# Tuning an antibody Fv against Colwellia RraB

The starting design is an antibody Fv set against the ribonuclease E inhibitor RraB from Colwellia, or possibly one domain of it.

Target: MRKLSVLFSLLLIGSCEAGNDSATTQEFDYSKTDSELISTMVKMGSDVSKEHQITYLIYCSTEQQVKKILAGAIQQGFEDDYVSYSDKDKMWSTSLIKNLKLNLNEISSNRAMLAPLIPPNGCKPIRWGSIVEM

Starting Fv: VH: EVKLVESGGDLVKPGGSLKLSCAASGFDFIIYPMSWVRQTPDKRLEWVATISAAGGRKYYPDSVKGRFTISRDNAKNTLYLQMSSLKSEDTAMYYCARDRFSGQGIFDYWGQGTTVTVSS VL: DIELTQSPSSLTVTAGEKVTMSCKSSQSLLDDNGDRNLLTWYQQKPGQPPKLLIYWASTRESGVPDRFTGSGSGRDFTLTISSVQAEDLAVYYCQNSGRNSPTFGAGTKLELK

Predicted complex (target, then binder):
Amino acid sequence: MRKLSVLFSLLLIGSCEAGNDSATTQEFDYSKTDSELISTMVKMGSDVSKEHQITYLIYCSTEQQVKKILAGAIQQGFEDDYVSYSDKDKMWSTSLIKNLKLNLNEISSNRAMLAPLIPPNGCKPIRWGSIVEM
Amino acid sequence: EVKLVESGGDLVKPGGSLKLSCAASGFDFIIYPMSWVRQTPDKRLEWVATISAAGGRKYYPDSVKGRFTISRDNAKNTLYLQMSSLKSEDTAMYYCARDRFSGQGIFDYWGQGTTVTVSS
Amino acid sequence: DIELTQSPSSLTVTAGEKVTMSCKSSQSLLDDNGDRNLLTWYQQKPGQPPKLLIYWASTRESGVPDRFTGSGSGRDFTLTISSVQAEDLAVYYCQNSGRNSPTFGAGTKLELK
Repeated sequence: MRKLSVLFSLLLIGSCEAGNDSATTQEFDYSKTDSELISTMVKMGSDVSKEHQITYLIYCSTEQQVKKILAGAIQQGFEDDYVSYSDKDKMWSTSLIKNLKLNLNEISSNRAMLAPLIPPNGCKPIRWGSIVEM
Repeated sequence: EVKLVESGGDLVKPGGSLKLSCAASGFDFIIYPMSWVRQTPDKRLEWVATISAAGGRKYYPDSVKGRFTISRDNAKNTLYLQMSSLKSEDTAMYYCARDRFSGQGIFDYWGQGTTVTVSS
Repeated sequence: DIELTQSPSSLTVTAGEKVTMSCKSSQSLLDDNGDRNLLTWYQQKPGQPPKLLIYWASTRESGVPDRFTGSGSGRDFTLTISSVQAEDLAVYYCQNSGRNSPTFGAGTKLELK
């Protein structure tokens, strides 16, 4: 395991979660959150000319919700990671991975490919993380 | 009904090559990581390879790394194991196994197996 | 690699008896959160592939009879069959099902008198 990858993935996941999302999904501002995370990664030394392994984080109440999202995402060209369950959070999770340029349009357009797969209730907003590529 | 059918097992000489296939049906193959697990003549079980559901991530134990390649064709619902530089210790029944939780190594369905014999 | 030691290597019992078998791991099988024991049990009947019985040390797979119980934590695990039936004639394997390379115990063979 790369020491750098573990540290940045955990930090970026935490830094993207600005409080619990109690607002409606149509009011969640992904663009602001994405812009802040990209800026942070650039300050940490990310080379924007390189592709980054972008990991989208899926959290849902049931295993079936996660598996259904996984099936659709694989058809859309995402790579999968393993499915997990957190007893603490009472949620099922998976990761969906693509190698993308570190820019707002690529990150948001690929999240938009996942949006139709997300059920209206039971899943958290889609956040992402990445390793800094220098 | 979940069904896994292995094929391609044969008698081969040391240093030879062989490709195993596993035909999957009765479930949505594309969302499941798949594995090969072998059972040697002394009845010991050994994990051989795992491939992610999309096929982009592959894992091997040191005993076969560099000699075996796992692959899948999601359009054909088929799992493969390409074996090369075969050794006598590779003699085993090779099972195709479905990984319940994306690489956690919990094998909820197994095929009937295909026999590989490596002998001079 | 994690080594799993199963004991006894074989058992001969009469139908209806309680059977207990052991699986001991060289390292703790608790996951990183300390929530789950990453230990799996399989049953392999003569002439058949292995069949999943129990995962996460104590969670019974769907369709597995209530007489099968998994227990234990950390390094020490037990499979118990509360009242053995003729159809339980098999070899029972434990498996490390963590993220490190999966490894299997050598098995416990269950025979009926």

Numbering is sequential along each chain. All structures and binding effects here come from a computer model's assessment of the interface, not from measurement.

Heavy-chain CDR-H1 lies along the target helix bearing K67, A71 and I74. CDR-H2 hydrogen bonds through backbone atoms with target loop residues E79 and D80, while CDR-H3 rests against target Y82, V83 and W92. The light chain reaches target Y82 and D87.

## 1. Heavy-chain I30Q + R57Y + Q104E

I30 rests against target I74, R57 forms a salt bridge with target D81, and Q104 grazes target Y82 through S84. The calculation strongly disfavors this variant and cannot place it reliably. Losing a positive charge and adding a negative one may suit this acidic surface poorly, though no replacement is isolated.

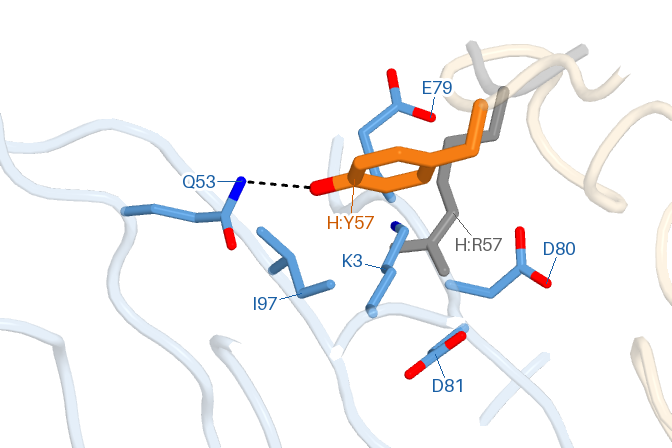
Heavy-chain R57Y near target E79, D80 and D81, with the old side chain gray, the new one orange and the target's residues blue. Dashes in these pictures mark polar contacts in a single prediction; the discussion ignores those that don't recur across predictions.

## 2. Heavy-chain S102G

S102 sits against target Y82 and V83. Predicted binding is essentially unchanged, so the start remains the running best. Glycine only brushes the target, but heavy-chain R100 gains a salt bridge with target E63 while approaching the like-charged K67. These changes may cancel out.

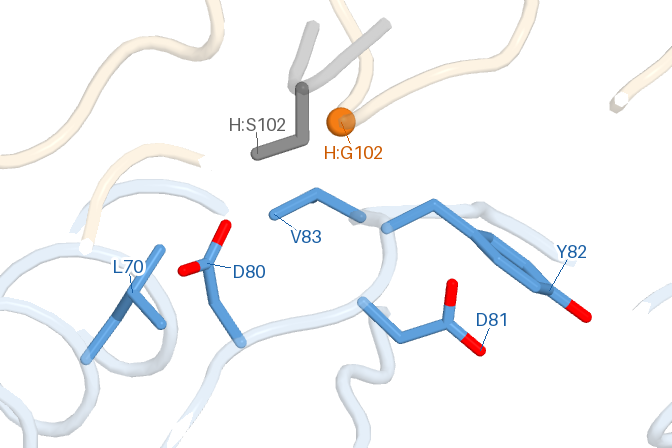
Heavy-chain S102G beside target D81, Y82 and V83.

## 3. Heavy-chain I31E

I31 contacts target K67 and A71. The calculation is indifferent to this replacement, and it is not kept. Glutamate retains the K67 contact, a reasonable pairing of charges. Heavy-chain I30 takes over A71 and R100 pairs with target E63, perhaps compensating for the lost hydrophobic side chain.

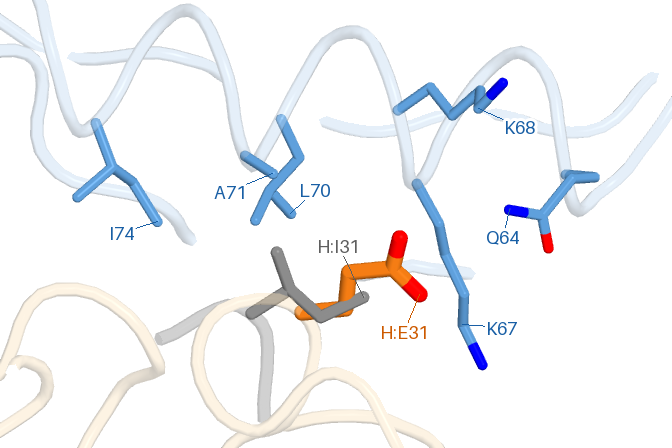
Heavy-chain I31E beside target K67, L70 and A71.

## 4. Heavy-chain A53P + A54L + G56R

A53 and A54 make backbone hydrogen bonds with target D80, and G56 makes one with E79. A54 also nestles against target I74 and E79. The variant is predicted to diminish binding sharply, and no dependable binding mode emerges. Proline lacks a backbone NH, and larger side chains probably crowd this close approach.

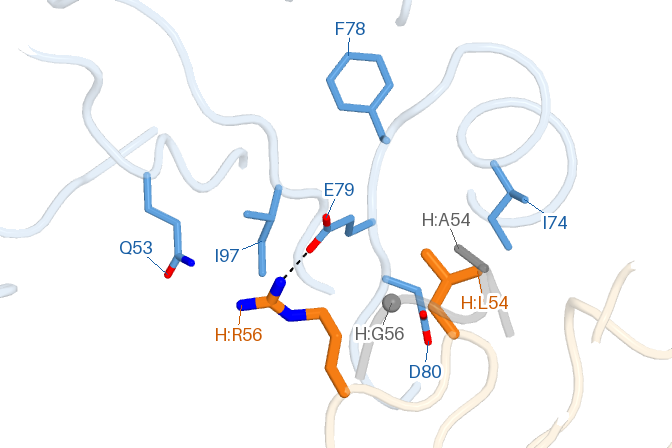
Heavy-chain A54L + G56R near target I74, E79 and D80.

## 5. Heavy-chain A53Y

A53 is one of the backbone links to target D80. This lone replacement is heavily disfavored by the calculation, again leaving the pose uncertain. There is probably no room for a ring where the two loops meet.

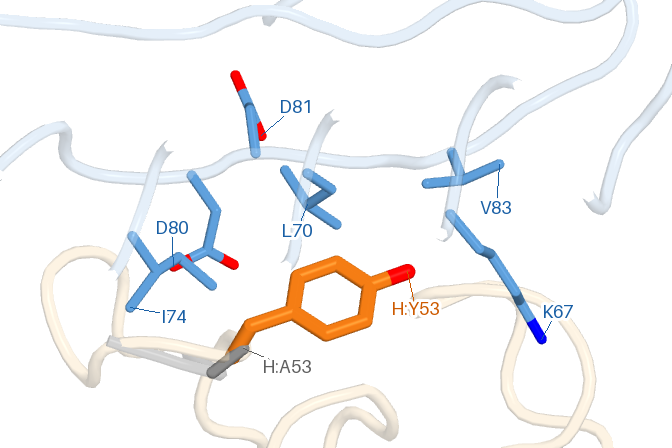
Heavy-chain A53Y near target I74, D80 and D81.

## 6. Heavy-chain Q104G

Q104 only skims target Y82, V83 and S84. The replacement is predicted to boost binding greatly and becomes the running best. Glycine itself makes no lasting contact. Instead, heavy-chain F101 trades target W92 for K67 and L70, and heavy-chain I31 also reaches L70. Less bulk or more flexibility plausibly lets CDR-H3 settle against the helix.

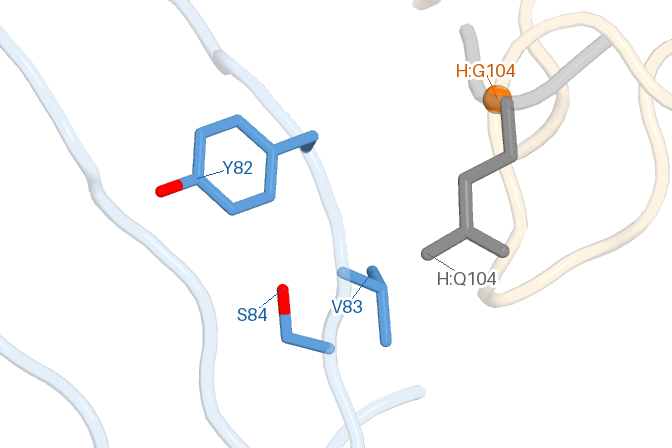
Heavy-chain Q104G near target Y82, V83 and S84.

## 7. Heavy-chain I30L + light-chain D35E + R36H

In the running best, I30 contacts target I74 and Q75, and D35 grazes target K88. R36 bonds to the backbone of target Y85 and forms a salt bridge with D87. The calculation favors this variant, and all three replacements carry forward.

L30 adds target A71. The longer E35 hydrogen bonds to target S86 and the D87 backbone, while H36 hydrogen bonds to D87. Heavy-chain R57 also meets target I97. Better fit at both helix and loop could explain the gain, but the credit cannot be divided.

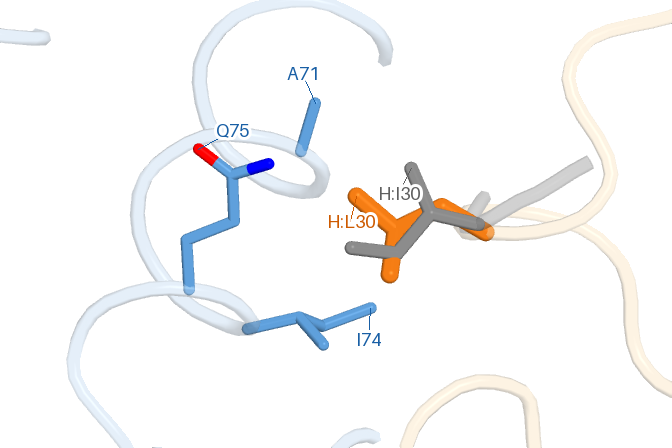
Heavy-chain I30L beside target A71, I74 and Q75.

## 8. Heavy-chain P33Q + A53G + light-chain N100F

P33 has no consistent target contact, A53 bonds to target D80, and N100 brushes target M1. Predicted binding falls steeply. G53 keeps the backbone bond, while Q33 and F100 make only glancing contacts. The pose moves, with heavy-chain L30 losing target A71 and F101 losing E63 and V66. A looser hold on the helix may be the cost.

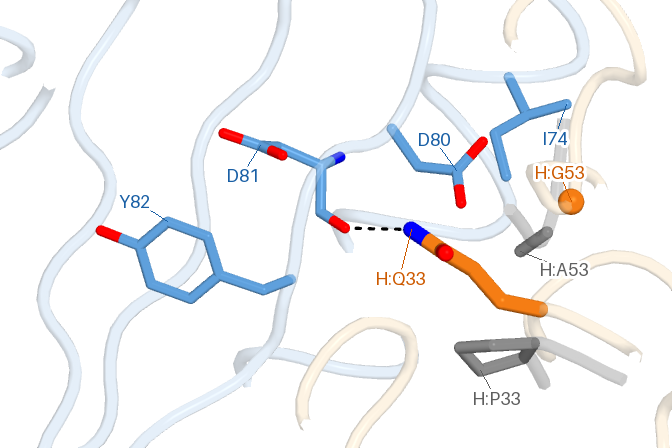
Heavy-chain A53G + P33Q near target D80, D81 and Y82.

## 9. Heavy-chain A53G + light-chain R99P + N100F

A53 links to target D80, R99 lies against target Y82 with a backbone hydrogen bond, and N100 grazes target M1. The calculation sees little difference, so the running best stands. G53 still bonds to D80, and F100 meets target K3. P99 gives up Y82, but heavy-chain P33 picks it up and S52 bonds to target E79, possibly offsetting lost helix contacts.

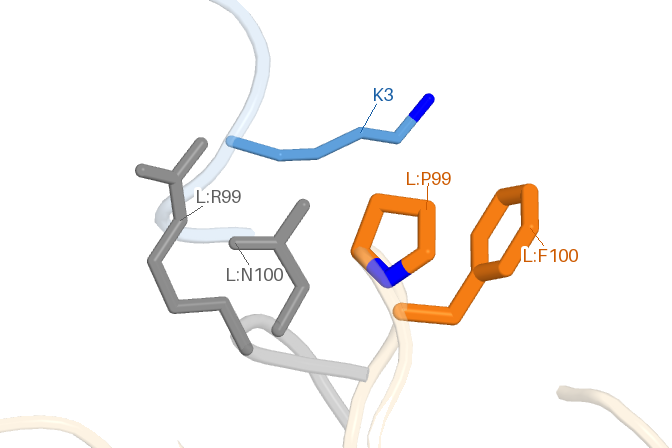
Light-chain R99P + N100F near target K3, with the old binder laid onto the new pose.

## 10. Heavy-chain Y32I + light-chain N33D + S97N

Y32 now only brushes target K67, and N33 and S97 have no regular partners. Predicted binding holds level, and nothing is kept. I32 and D33 stay clear of the target, while N97 makes a backbone hydrogen bond with target R2. These positions seem peripheral.

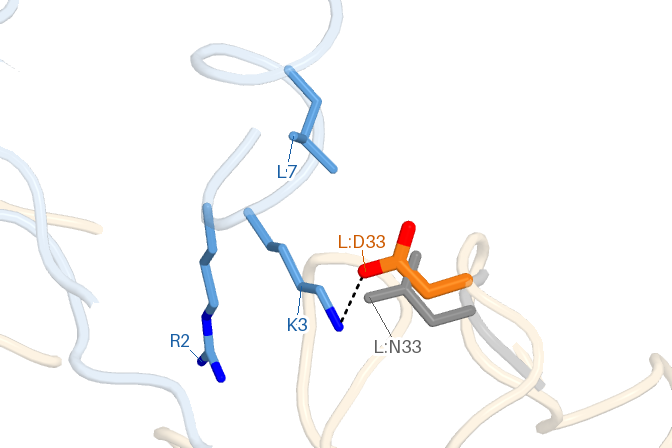
Light-chain N33D near target R2, K3 and L7.

## 11. Heavy-chain I31V

I31 lies against target K67, L70 and A71. Shortening it is predicted to diminish binding substantially. Valine touches the same residues, but heavy-chain F101 loses target E63 and V66 while regaining W92, and R57 loses target I97. The missing carbon may alter how the neighboring loops sit. Glutamate was tolerated in the starting design, so this sensitivity may depend on the background.

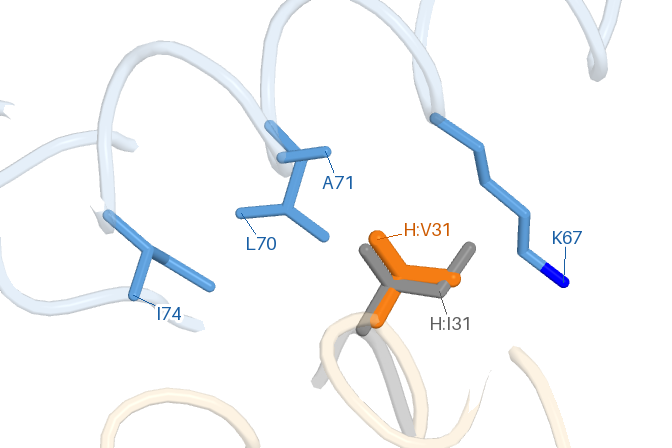
Heavy-chain I31V beside target K67, L70 and A71.

## 12. Heavy-chain I31V + A54R + light-chain L38M

I31 contacts the target helix, A54 fits against target I74, E79 and D80, and L38 has no stable partner. This combination is strongly disfavored by the calculation, with no trustworthy pose. I31V is already costly alone, and arginine may add crowding at position 54.

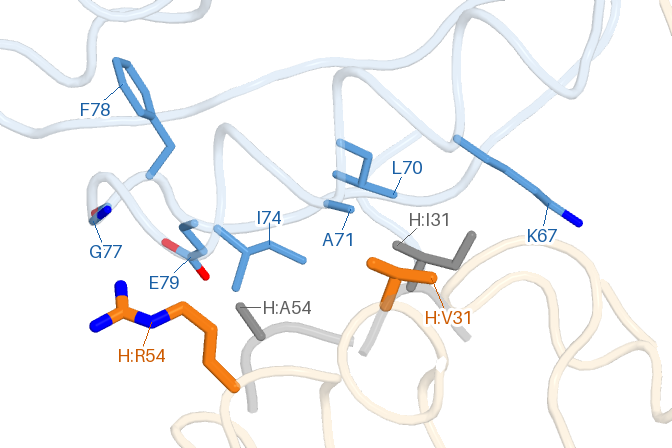
Heavy-chain A54R + I31V near target K67, A71, I74 and E79.

## 13. Heavy-chain P33Q

P33 makes no sustained contact with the target. Replacing it is predicted to diminish binding markedly. Q33 hydrogen bonds to target D80, but the Fv shifts: heavy-chain I31 loses target L70, R57 loses I97 and F101 loses E63. In this background, the new bond seems to come at the expense of packing.

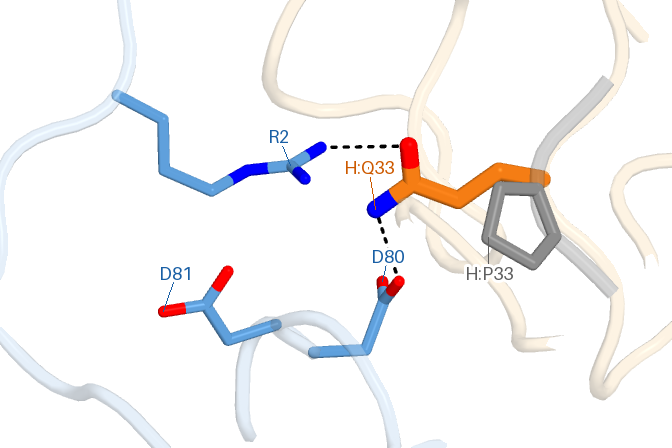
Heavy-chain P33Q near target R2, D80 and D81.

## 14. Heavy-chain S102G

In the running best, S102 leans on target W92. This time the calculation strongly disfavors glycine, which merely grazes target Y82. Heavy-chain F101 gains a backbone bond with target V83 but loses E63 and V66, and L30 loses target A71. Since the same replacement was neutral in variant 2, serine's value apparently depends on its surroundings.

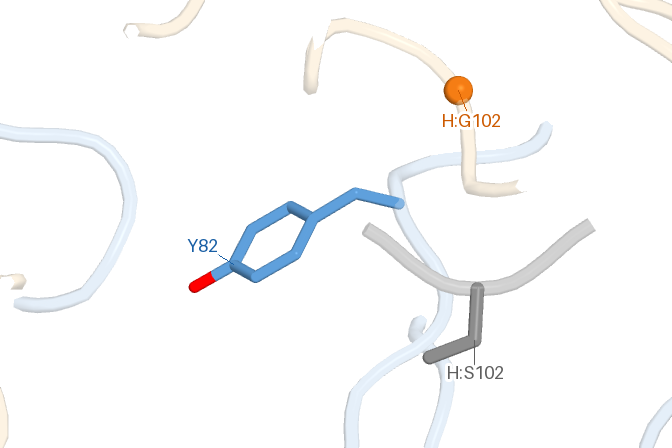
Heavy-chain S102G near target Y82, with the old binder laid onto the new pose.

## 15. Heavy-chain P33Q + S102G + light-chain G98R

S102 contacts target W92, while P33 and G98 have no steady partners. The variant is predicted to boost binding and becomes the running best. Q33 now rests against target Y82, G102 skims target V83 through Y85 and W92, and R98 makes no lasting contact. The helix contacts survive.

Both heavy-chain replacements were strongly disfavored alone in this background. They may compensate for each other, or R98 may act indirectly; the contacts do not settle it.

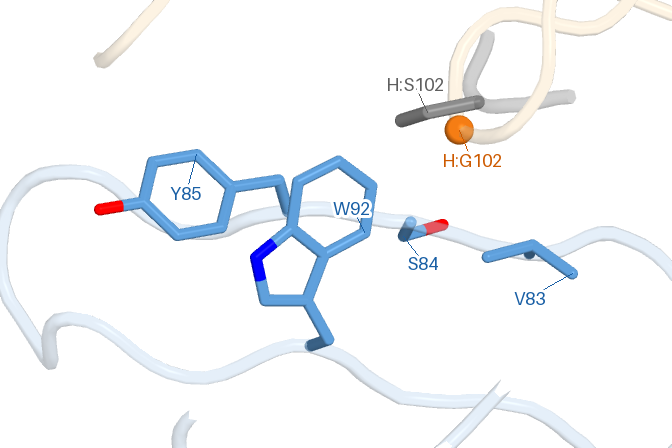
Heavy-chain S102G beside target V83, S84, Y85 and W92.

## 16. Heavy-chain S52E + A54L + G102P

S52 brushes target E79 and D80, A54 fits against target I74, E79 and D80, and G102 skims the target around V83. The calculation heavily disfavors this variant and finds no convincing placement. Charge repulsion from E52, crowding by L54 and a stiffer CDR-H3 are all plausible causes.

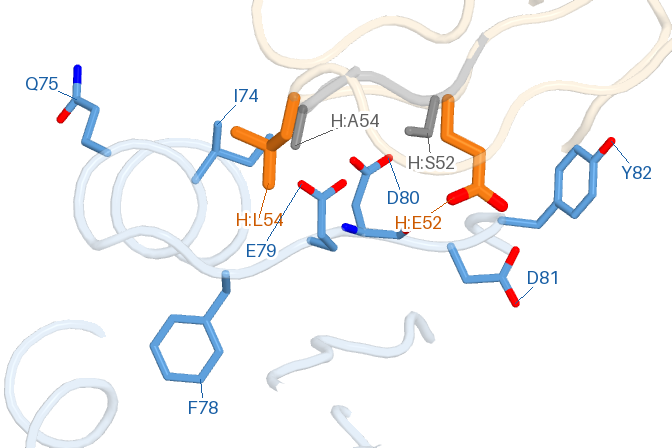
Heavy-chain A54L + S52E near target I74, E79 and D80, with the variant laid onto the earlier design's pose.

## The resulting design and what the predictions favor

Variant 15 is the overall best, with a confidently modelled interface and much stronger predicted binding than the start. It carries heavy-chain I30L + P33Q + S102G + Q104G and light-chain D35E + R36H + G98R.

Final Fv: VH: EVKLVESGGDLVKPGGSLKLSCAASGFDFLIYQMSWVRQTPDKRLEWVATISAAGGRKYYPDSVKGRFTISRDNAKNTLYLQMSSLKSEDTAMYYCARDRFGGGGIFDYWGQGTTVTVSS VL: DIELTQSPSSLTVTAGEKVTMSCKSSQSLLDDNGEHNLLTWYQQKPGQPPKLLIYWASTRESGVPDRFTGSGSGRDFTLTISSVQAEDLAVYYCQNSRRNSPTFGAGTKLELK

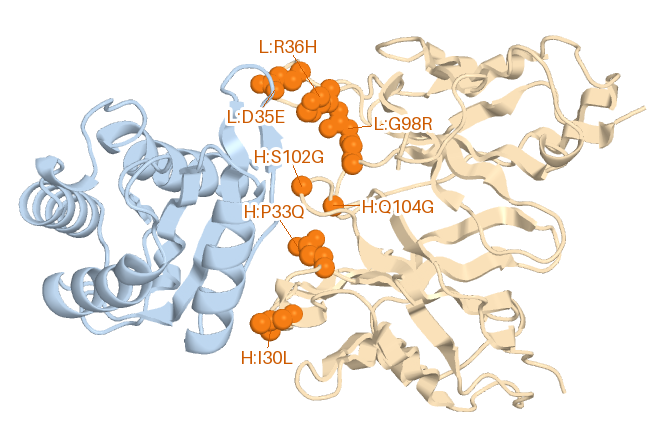
The final complex, with the target pale blue, the binder pale orange and side chains that differ from the start as orange spheres.

Along the target helix, the predictions favor hydrophobic packing: heavy-chain L30 against A71, I74 and Q75, I31 against K67, L70 and A71, and F101 spanning E63 to L70 plus V83 and W92. Glycine at heavy-chain 104, the one replacement favored on its own, appears to help this fit.

At target E79 and D80, they favor small residues at heavy-chain 53, 54 and 56, which let the backbone hydrogen bond. Target Y82 is held by heavy-chain Q33 and light-chain R99 and N100, while target S86 and D87 suit polar partners such as light-chain E35 and H36.

The calculations argue against bulk at heavy-chain 53 and probably 54, valine at heavy-chain 31, and taking heavy-chain P33Q or S102G without their accompanying replacements. A new hydrogen bond is generally a poor trade when it loosens the predicted packing on the helix.